The site on the glucose PTS transporter subunit EIIB from Trueperella posed a mixed chemical problem. Acidic and basic side chains lay beside exposed backbone and nonpolar patches, so an antibody Fv had to pair charges of both signs while also supplying hydrogen bonds and close packing. All structures here were predicted, and the binding outcomes were computed from their interfaces rather than measured.

Target sequence: MDLDELLAAVGGAENVRKVDMALARIRVGVVDKDLVDKPRLERMGAIGVVVQRRAVQLIFGPEAEQIGMDLARRLFGEPEE

Starting Fv: VH: EVKLHQSGAELVNPGASVKISCKAPGYTLTKYFTEWVKQRPGHGLEWIGEILPKAGITNYNEKFKDKATFTADTSSNTAYMQLSSLTSDDSAVYYCAKRGFTYWGQGTTVTVSS VL: DIELTQSPSSMYASLGERVTITCKASQDVSTGLNWFQQKPGKSPKTLIYHVKLLADGVPSRFSGSGSGQDYSLIISSLEFEDMGIYYCLQNFEDPYTFGGGTKLELK

A model of the two together, with the target as the first chain:
Amino acid sequence: MDLDELLAAVGGAENVRKVDMALARIRVGVVDKDLVDKPRLERMGAIGVVVQRRAVQLIFGPEAEQIGMDLARRLFGEPEE
Amino acid sequence: EVKLHQSGAELVNPGASVKISCKAPGYTLTKYFTEWVKQRPGHGLEWIGEILPKAGITNYNEKFKDKATFTADTSSNTAYMQLSSLTSDDSAVYYCAKRGFTYWGQGTTVTVSS
Amino acid sequence: DIELTQSPSSMYASLGERVTITCKASQDVSTGLNWFQQKPGKSPKTLIYHVKLLADGVPSRFSGSGSGQDYSLIISSLEFEDMGIYYCLQNFEDPYTFGGGTKLELK
Repeated sequence: MDLDELLAAVGGAENVRKVDMALARIRVGVVDKDLVDKPRLERMGAIGVVVQRRAVQLIFGPEAEQIGMDLARRLFGEPEE
Repeated sequence: EVKLHQSGAELVNPGASVKISCKAPGYTLTKYFTEWVKQRPGHGLEWIGEILPKAGITNYNEKFKDKATFTADTSSNTAYMQLSSLTSDDSAVYYCAKRGFTYWGQGTTVTVSS
Repeated sequence: DIELTQSPSSMYASLGERVTITCKASQDVSTGLNWFQQKPGKSPKTLIYHVKLLADGVPSRFSGSGSGQDYSLIISSLEFEDMGIYYCLQNFEDPYTFGGGTKLELK
């Protein structure tokens, strides 16, 4: 998974409040739902994309937990310059 | 190294207000949520809320919505929390933290004289 | 509000022992569970975020596990510098809430 492309598709790092994972799903808490690029997420392999007022639910297969953990590490592990 | 730098201790009278600052020399604070936390002996840690200055968004814990007000100053890369109508219950150490709580400030002790 | 219950509230352990501290949530908090260490007079220091991700500079003897409502912080071999109070935090659902703390002391 290209994390830079994933971040861009959810509106960039500044658009993310939090990230959670369960089974085949990633929930990305977002500031502005209109910055979420649903077609791009689908092209990246999301089986389903549900855009909500303060979140986007990404339905991935068995890789969801790893994708979500990698995203969390990118966003919360170290300050970006 | 300290990632967030808070203003110094405050000793204040009941009914007054204080304004605590939180500065981030190592990143652009206004692009990310800054979290605010209260710690009192015997009451543990409590989340006060958060501010995202670039988007003008604040989220308050309902318990603190009438006590705390968050602001920020982009030019000085500083977030602020103002506490109003102070009582002895507001005597505590207050922390700021970066989104995700991975970096904390050193804390600001507020003492409300009885 | 989601209540986090830590167990034990305090404990004694010897150098080199494996220490396990638990955090039980009143409802599912998924991966929004984090662990902090606080030493007397100091601010909290983040140990673990998103259940099992080690924060920068944290020794590999610390690890986290769990899911749903049941989470653990594990210290594989206790060191003298590990004394302090440990807190869990859920940031899954507003308002974010903390556990009551676990005080860890050397025998």

Residues were numbered sequentially along the target, heavy chain (HC) and light chain (LC), not by an antibody scheme. Each variant was built on and compared with the best design so far, termed the reference.

HC R99Q was predicted to diminish binding sharply. In CDR-H3, the arginine had hydrogen-bonded to the backbone of target A13 and V16 and packed against target F76. The variant could not be docked with confidence, suggesting that the shorter, neutral glutamine was a poor substitute for a long cation.

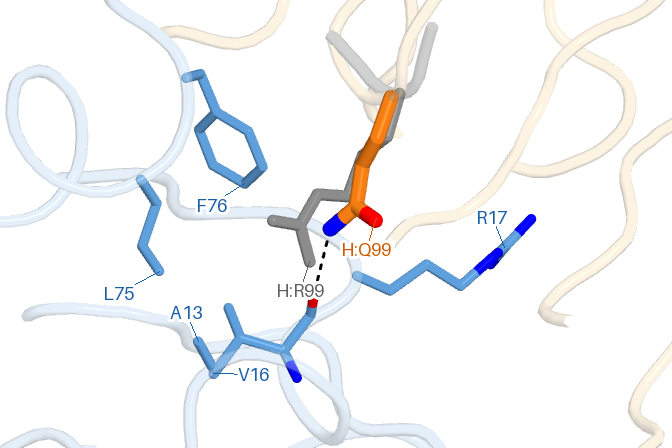
HC R99Q near target A13, V16, R17, L75 and F76, with the old side chain gray, the new one orange and target residues blue. Each close-up shows one of several predicted models, with close polar atoms joined by dashes; the discussion ignores those that don't recur across predictions.

HC L52G/LC T31E scored far below the reference. HC L52 had covered target V31, while LC T31 had packed on target M21 and hydrogen-bonded to its backbone. No reliable complex emerged. Either the missing leucine side chain or a new carboxylate near target D20 could have been responsible.

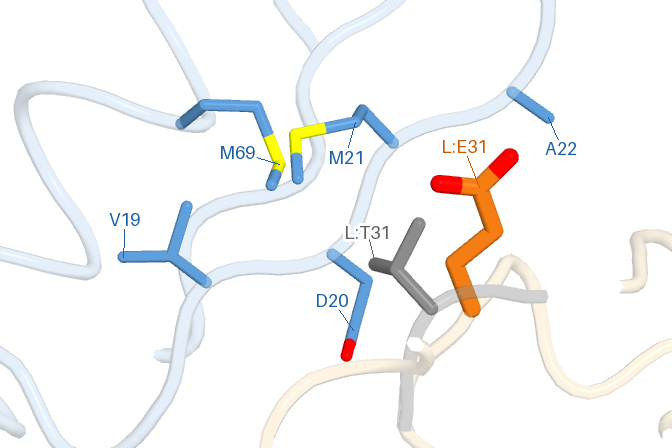
LC T31E with target V19, D20, M21, A22 and M69.

HC N59S was expected to hurt considerably. This CDR-H2 asparagine had only grazed target R17 and R54, yet the variant's placement was uncertain. Such slight contacts did not explain the loss.

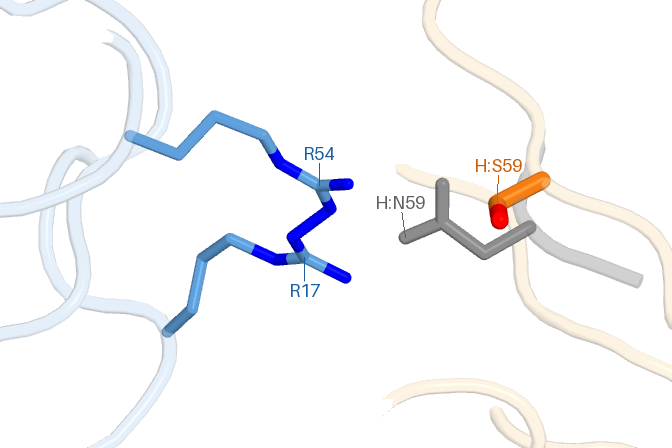
HC N59S with target R17 and R54.

For LC Y49I/Y96Q, predicted binding fell steeply. Framework residue LC Y49 had lain against target R73, F76 and G77, and LC Y96 in CDR-L3 had both packed on and hydrogen-bonded to target R17. Removing two broad aromatic surfaces plausibly explained the lack of a dependable model, although their contributions were not separated.

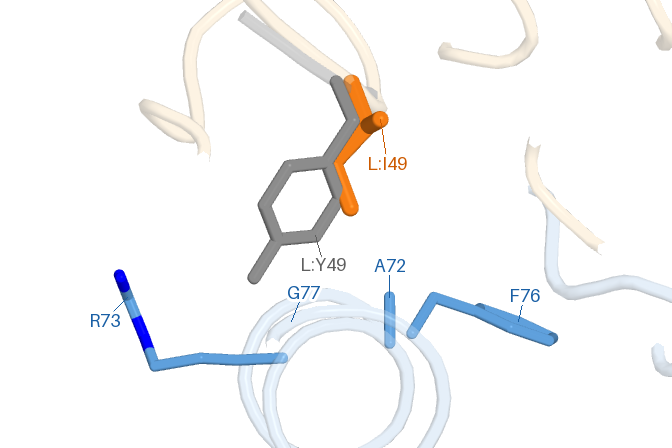
LC Y49I with target A72, R73, F76 and G77.

HC R99I/LC S30I scored well below the reference, by a wide margin. Isoleucine side chains could reproduce neither the arginine's backbone hydrogen bonds nor the bond from LC S30, in CDR-L1, to the target M21 backbone. The binding mode was unresolved, and either substitution might have sufficed.

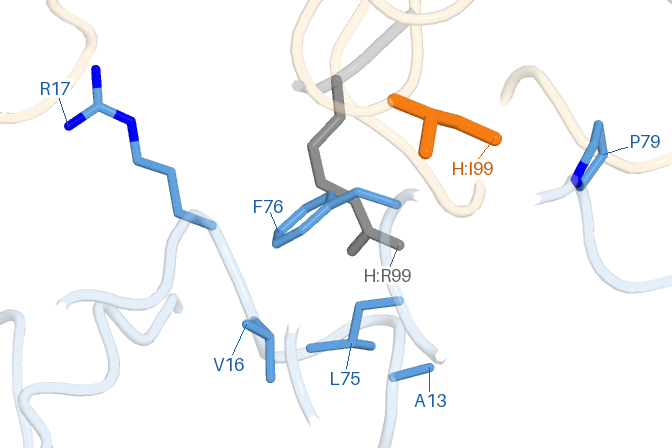
HC R99I, overlaid on the earlier design's pose, with target A13, V16, R17, L75, F76 and P79.

LC S30V alone was predicted to diminish binding greatly. No trustworthy complex was obtained. Valine lacked the hydroxyl of the serine that had bonded to target M21, and its β-branch may also have crowded the loop against the target backbone.

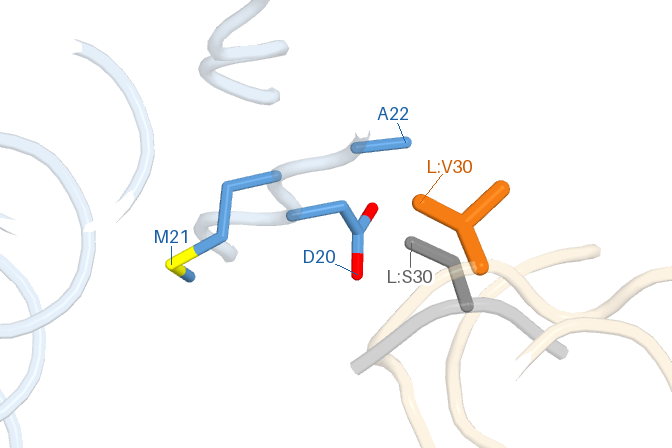
LC S30V with target D20, M21 and A22.

HC T102V was expected to hurt severely. The CDR-H3 threonine had packed against target F76, a role that similarly shaped valine might seem able to fill. The contacts offered no explanation for the variant's poorly defined placement.

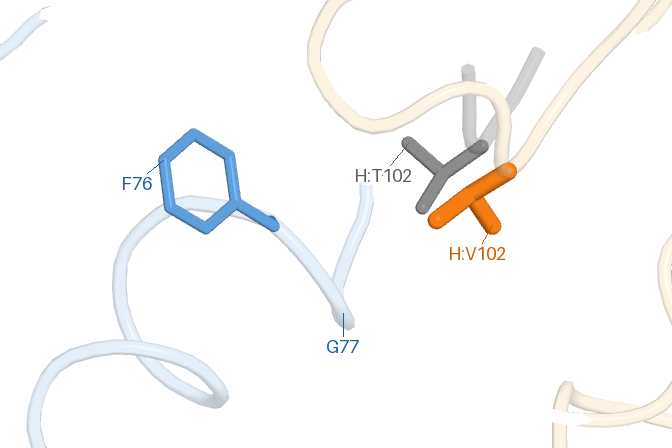
HC T102V with target F76 and G77.

HC L52H/LC F92V scored above the reference and replaced it. HC H52 retained the packing on target V31 and added a hydrogen bond to the target E14 backbone, which a leucine side chain could not make. LC V92 kept its backbone bond to target K18 but lost the bond to target R27 and the ring's packing on target D20 and R27. Elsewhere, HC Y32 reached target A13 and LC S30 released target M21. The histidine's bond was a plausible, but not isolated, source of the gain.

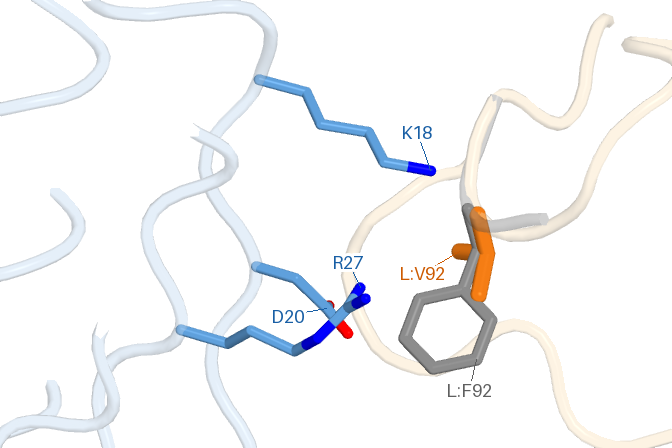
LC F92V with target K18, D20 and R27.

LC S30L left predicted binding essentially unchanged and was not kept. The serine had by then only brushed target D20 and M21. Leucine packed on target A22, and the LC V92 backbone bonded to target R27, without net benefit. Bulk itself therefore seemed tolerable here, at least in this background.

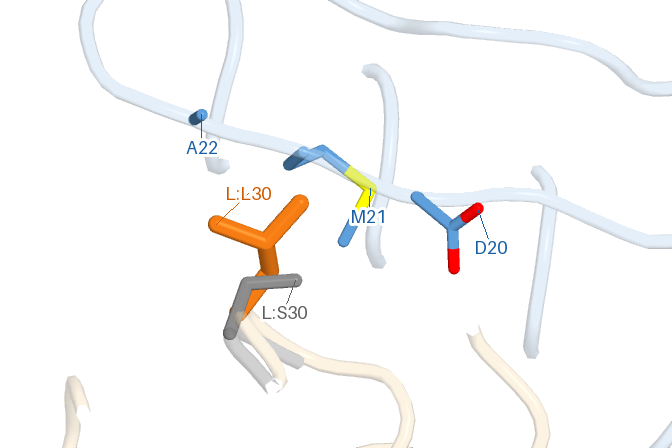
LC S30L with target D20, M21 and A22.

HC F33I/LC T31S was predicted to diminish binding. HC I33 still contacted target R17 and V31. LC S31 preserved the bond to the target M21 backbone but lost threonine's hydrogen bond to target D20 and its packing on target M21 and M69, consistent with the missing methyl group. Contacts shifted elsewhere too, with LC Y96 no longer packing on target R17, so the cause remained ambiguous.

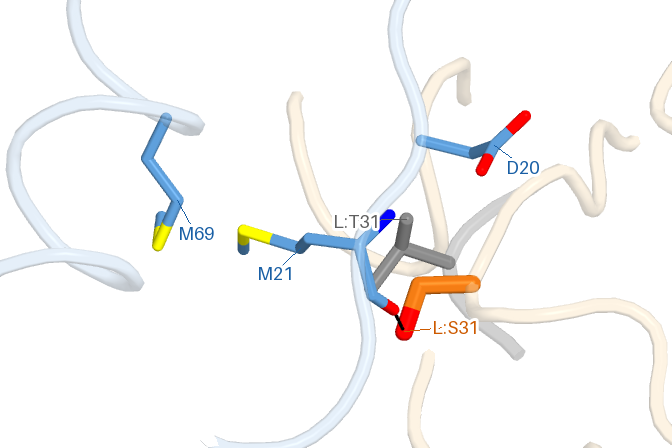
LC T31S with target D20, M21 and M69.

HC A55T/Y103H was expected to help and became the reference. In CDR-H2, threonine turned alanine's marginal contact with target V31 into packing. HC Y103 had skimmed target E78 and P79, and histidine made no persistent contact. HC N59 gained a hydrogen bond to target R54, while LC Y49 lost its packing on target R73. Fuller coverage of the valine may have contributed, although neither substitution was tested alone.

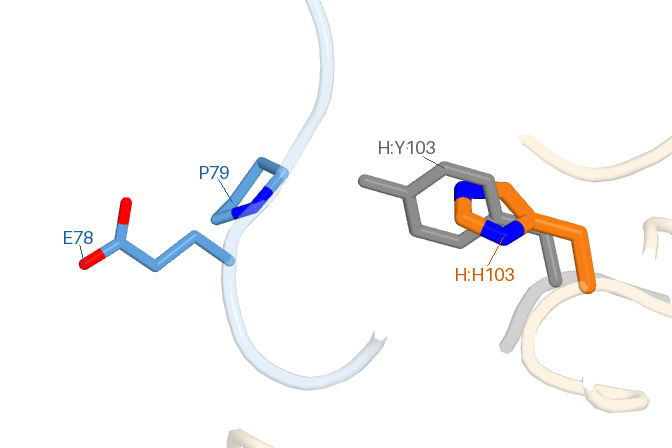
HC Y103H with target E78 and P79.

LC S30G was predicted to boost binding and was carried forward. Like serine, glycine made little contact, but neighbouring LC T31 gained a backbone-to-backbone hydrogen bond with target M21, and LC Y49 packed on target A72 and R73. LC H50 lost its bond to the target V19 backbone and its packing on target F76. Glycine's flexibility probably let CDR-L1 settle against the exposed target backbone.

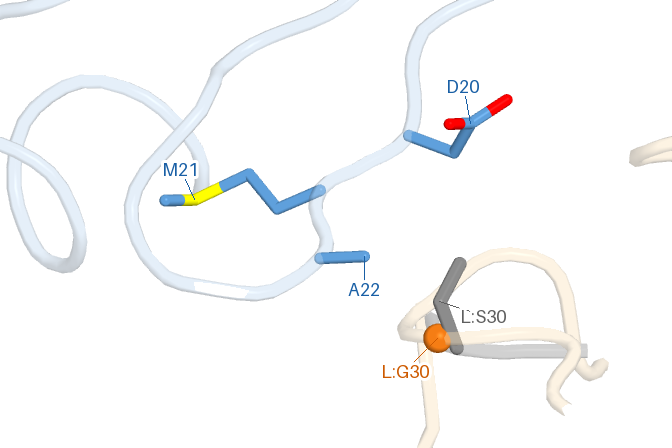
LC S30G with target D20, M21 and A22.

LC G30I/T31S scored below the reference. LC I30 packed on target D20, and LC S31 still contacted target M21, but the backbone-to-backbone bond disappeared. LC H50 regained target V19 and F76 while losing target M69. The result fitted a cost of β-branching at LC position 30, although the serine could equally have contributed.

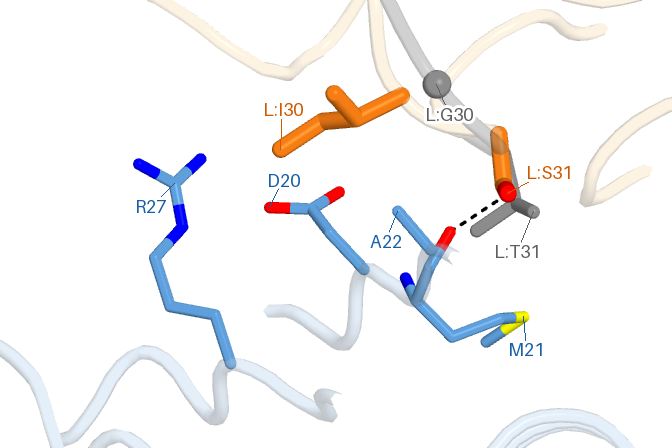
LC G30I/T31S with target D20, M21, A22 and R27.

HC R99K/T102M scored about level with the reference and was not adopted. Lysine kept the packing on target F76 and the salt bridge that arginine had by then formed with target E80, but exchanged backbone bonds to target A13 and V16 for one to target E78. Methionine maintained threonine's contact with target F76. A long cation thus appeared to matter more at HC position 99 than its exact partners, and a hydroxyl seemed dispensable at HC position 102 in this pairing.

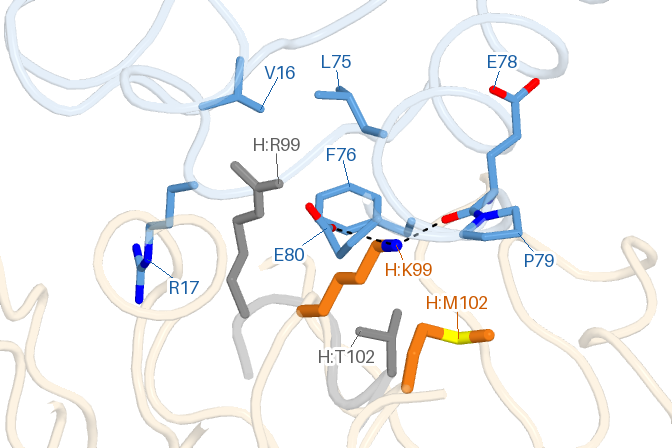
HC R99K/T102M with target V16, R17, L75, F76, E78, P79 and E80.

HC E50W/N59E was expected to hurt substantially. Tryptophan packed on target R17, V31 and R54, and HC E59 replaced a hydrogen bond to target R54 with salt bridges to target R53 and R54. However, target R17 lost its salt bridges to both HC E50 and LC D94, and LC K52 lost its bridge to target E65. Leaving a covered arginine without counter-charges probably outweighed the new contacts.

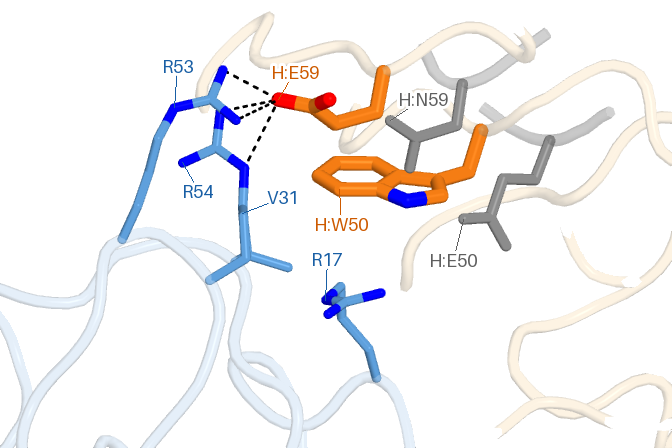
HC E50W/N59E with target R17, V31, R53 and R54.

The best design combined HC L52H/A55T/Y103H with LC S30G/F92V. It scored far above the starting Fv, and its interface was modelled with confidence.

Final Fv: VH: EVKLHQSGAELVNPGASVKISCKAPGYTLTKYFTEWVKQRPGHGLEWIGEIHPKTGITNYNEKFKDKATFTADTSSNTAYMQLSSLTSDDSAVYYCAKRGFTHWGQGTTVTVSS VL: DIELTQSPSSMYASLGERVTITCKASQDVGTGLNWFQQKPGKSPKTLIYHVKLLADGVPSRFSGSGSGQDYSLIISSLEFEDMGIYYCLQNVEDPYTFGGGTKLELK

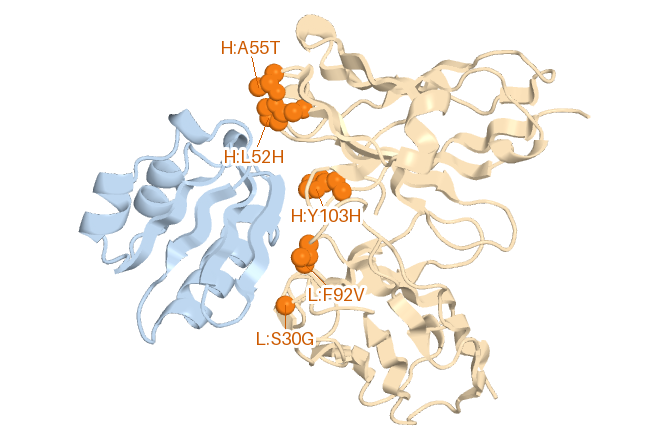
The final complex, with the target pale blue, the Fv pale orange and side chains differing from the start as orange spheres.

Overall, the predictions favored enclosing target R17 with carboxylates at HC 50 and LC 94 and aromatic rings at HC 33 and LC 96. They favored a long cation at HC 99, near target F76 and E80, with LC Y49 and HC T102 also covering F76. Target V31 was best covered by HC H52 and T55, the histidine also bonding to the target backbone. Beside target M21, glycine at LC 30 and threonine at LC 31 were preferred. HC N59 bonded to target R54, while HC K54, LC K52 and LC E93 paired with target E14, E65 and R27, respectively, although these salt bridges were not tested directly.

The predictions argued against neutral residues at HC 99, β-branched residues at LC 30, serine at HC 59 and valine at HC 102. On the evidence of paired substitutions, they also disfavored removing the LC tyrosines or trading the charge partners of target R17 for extra packing.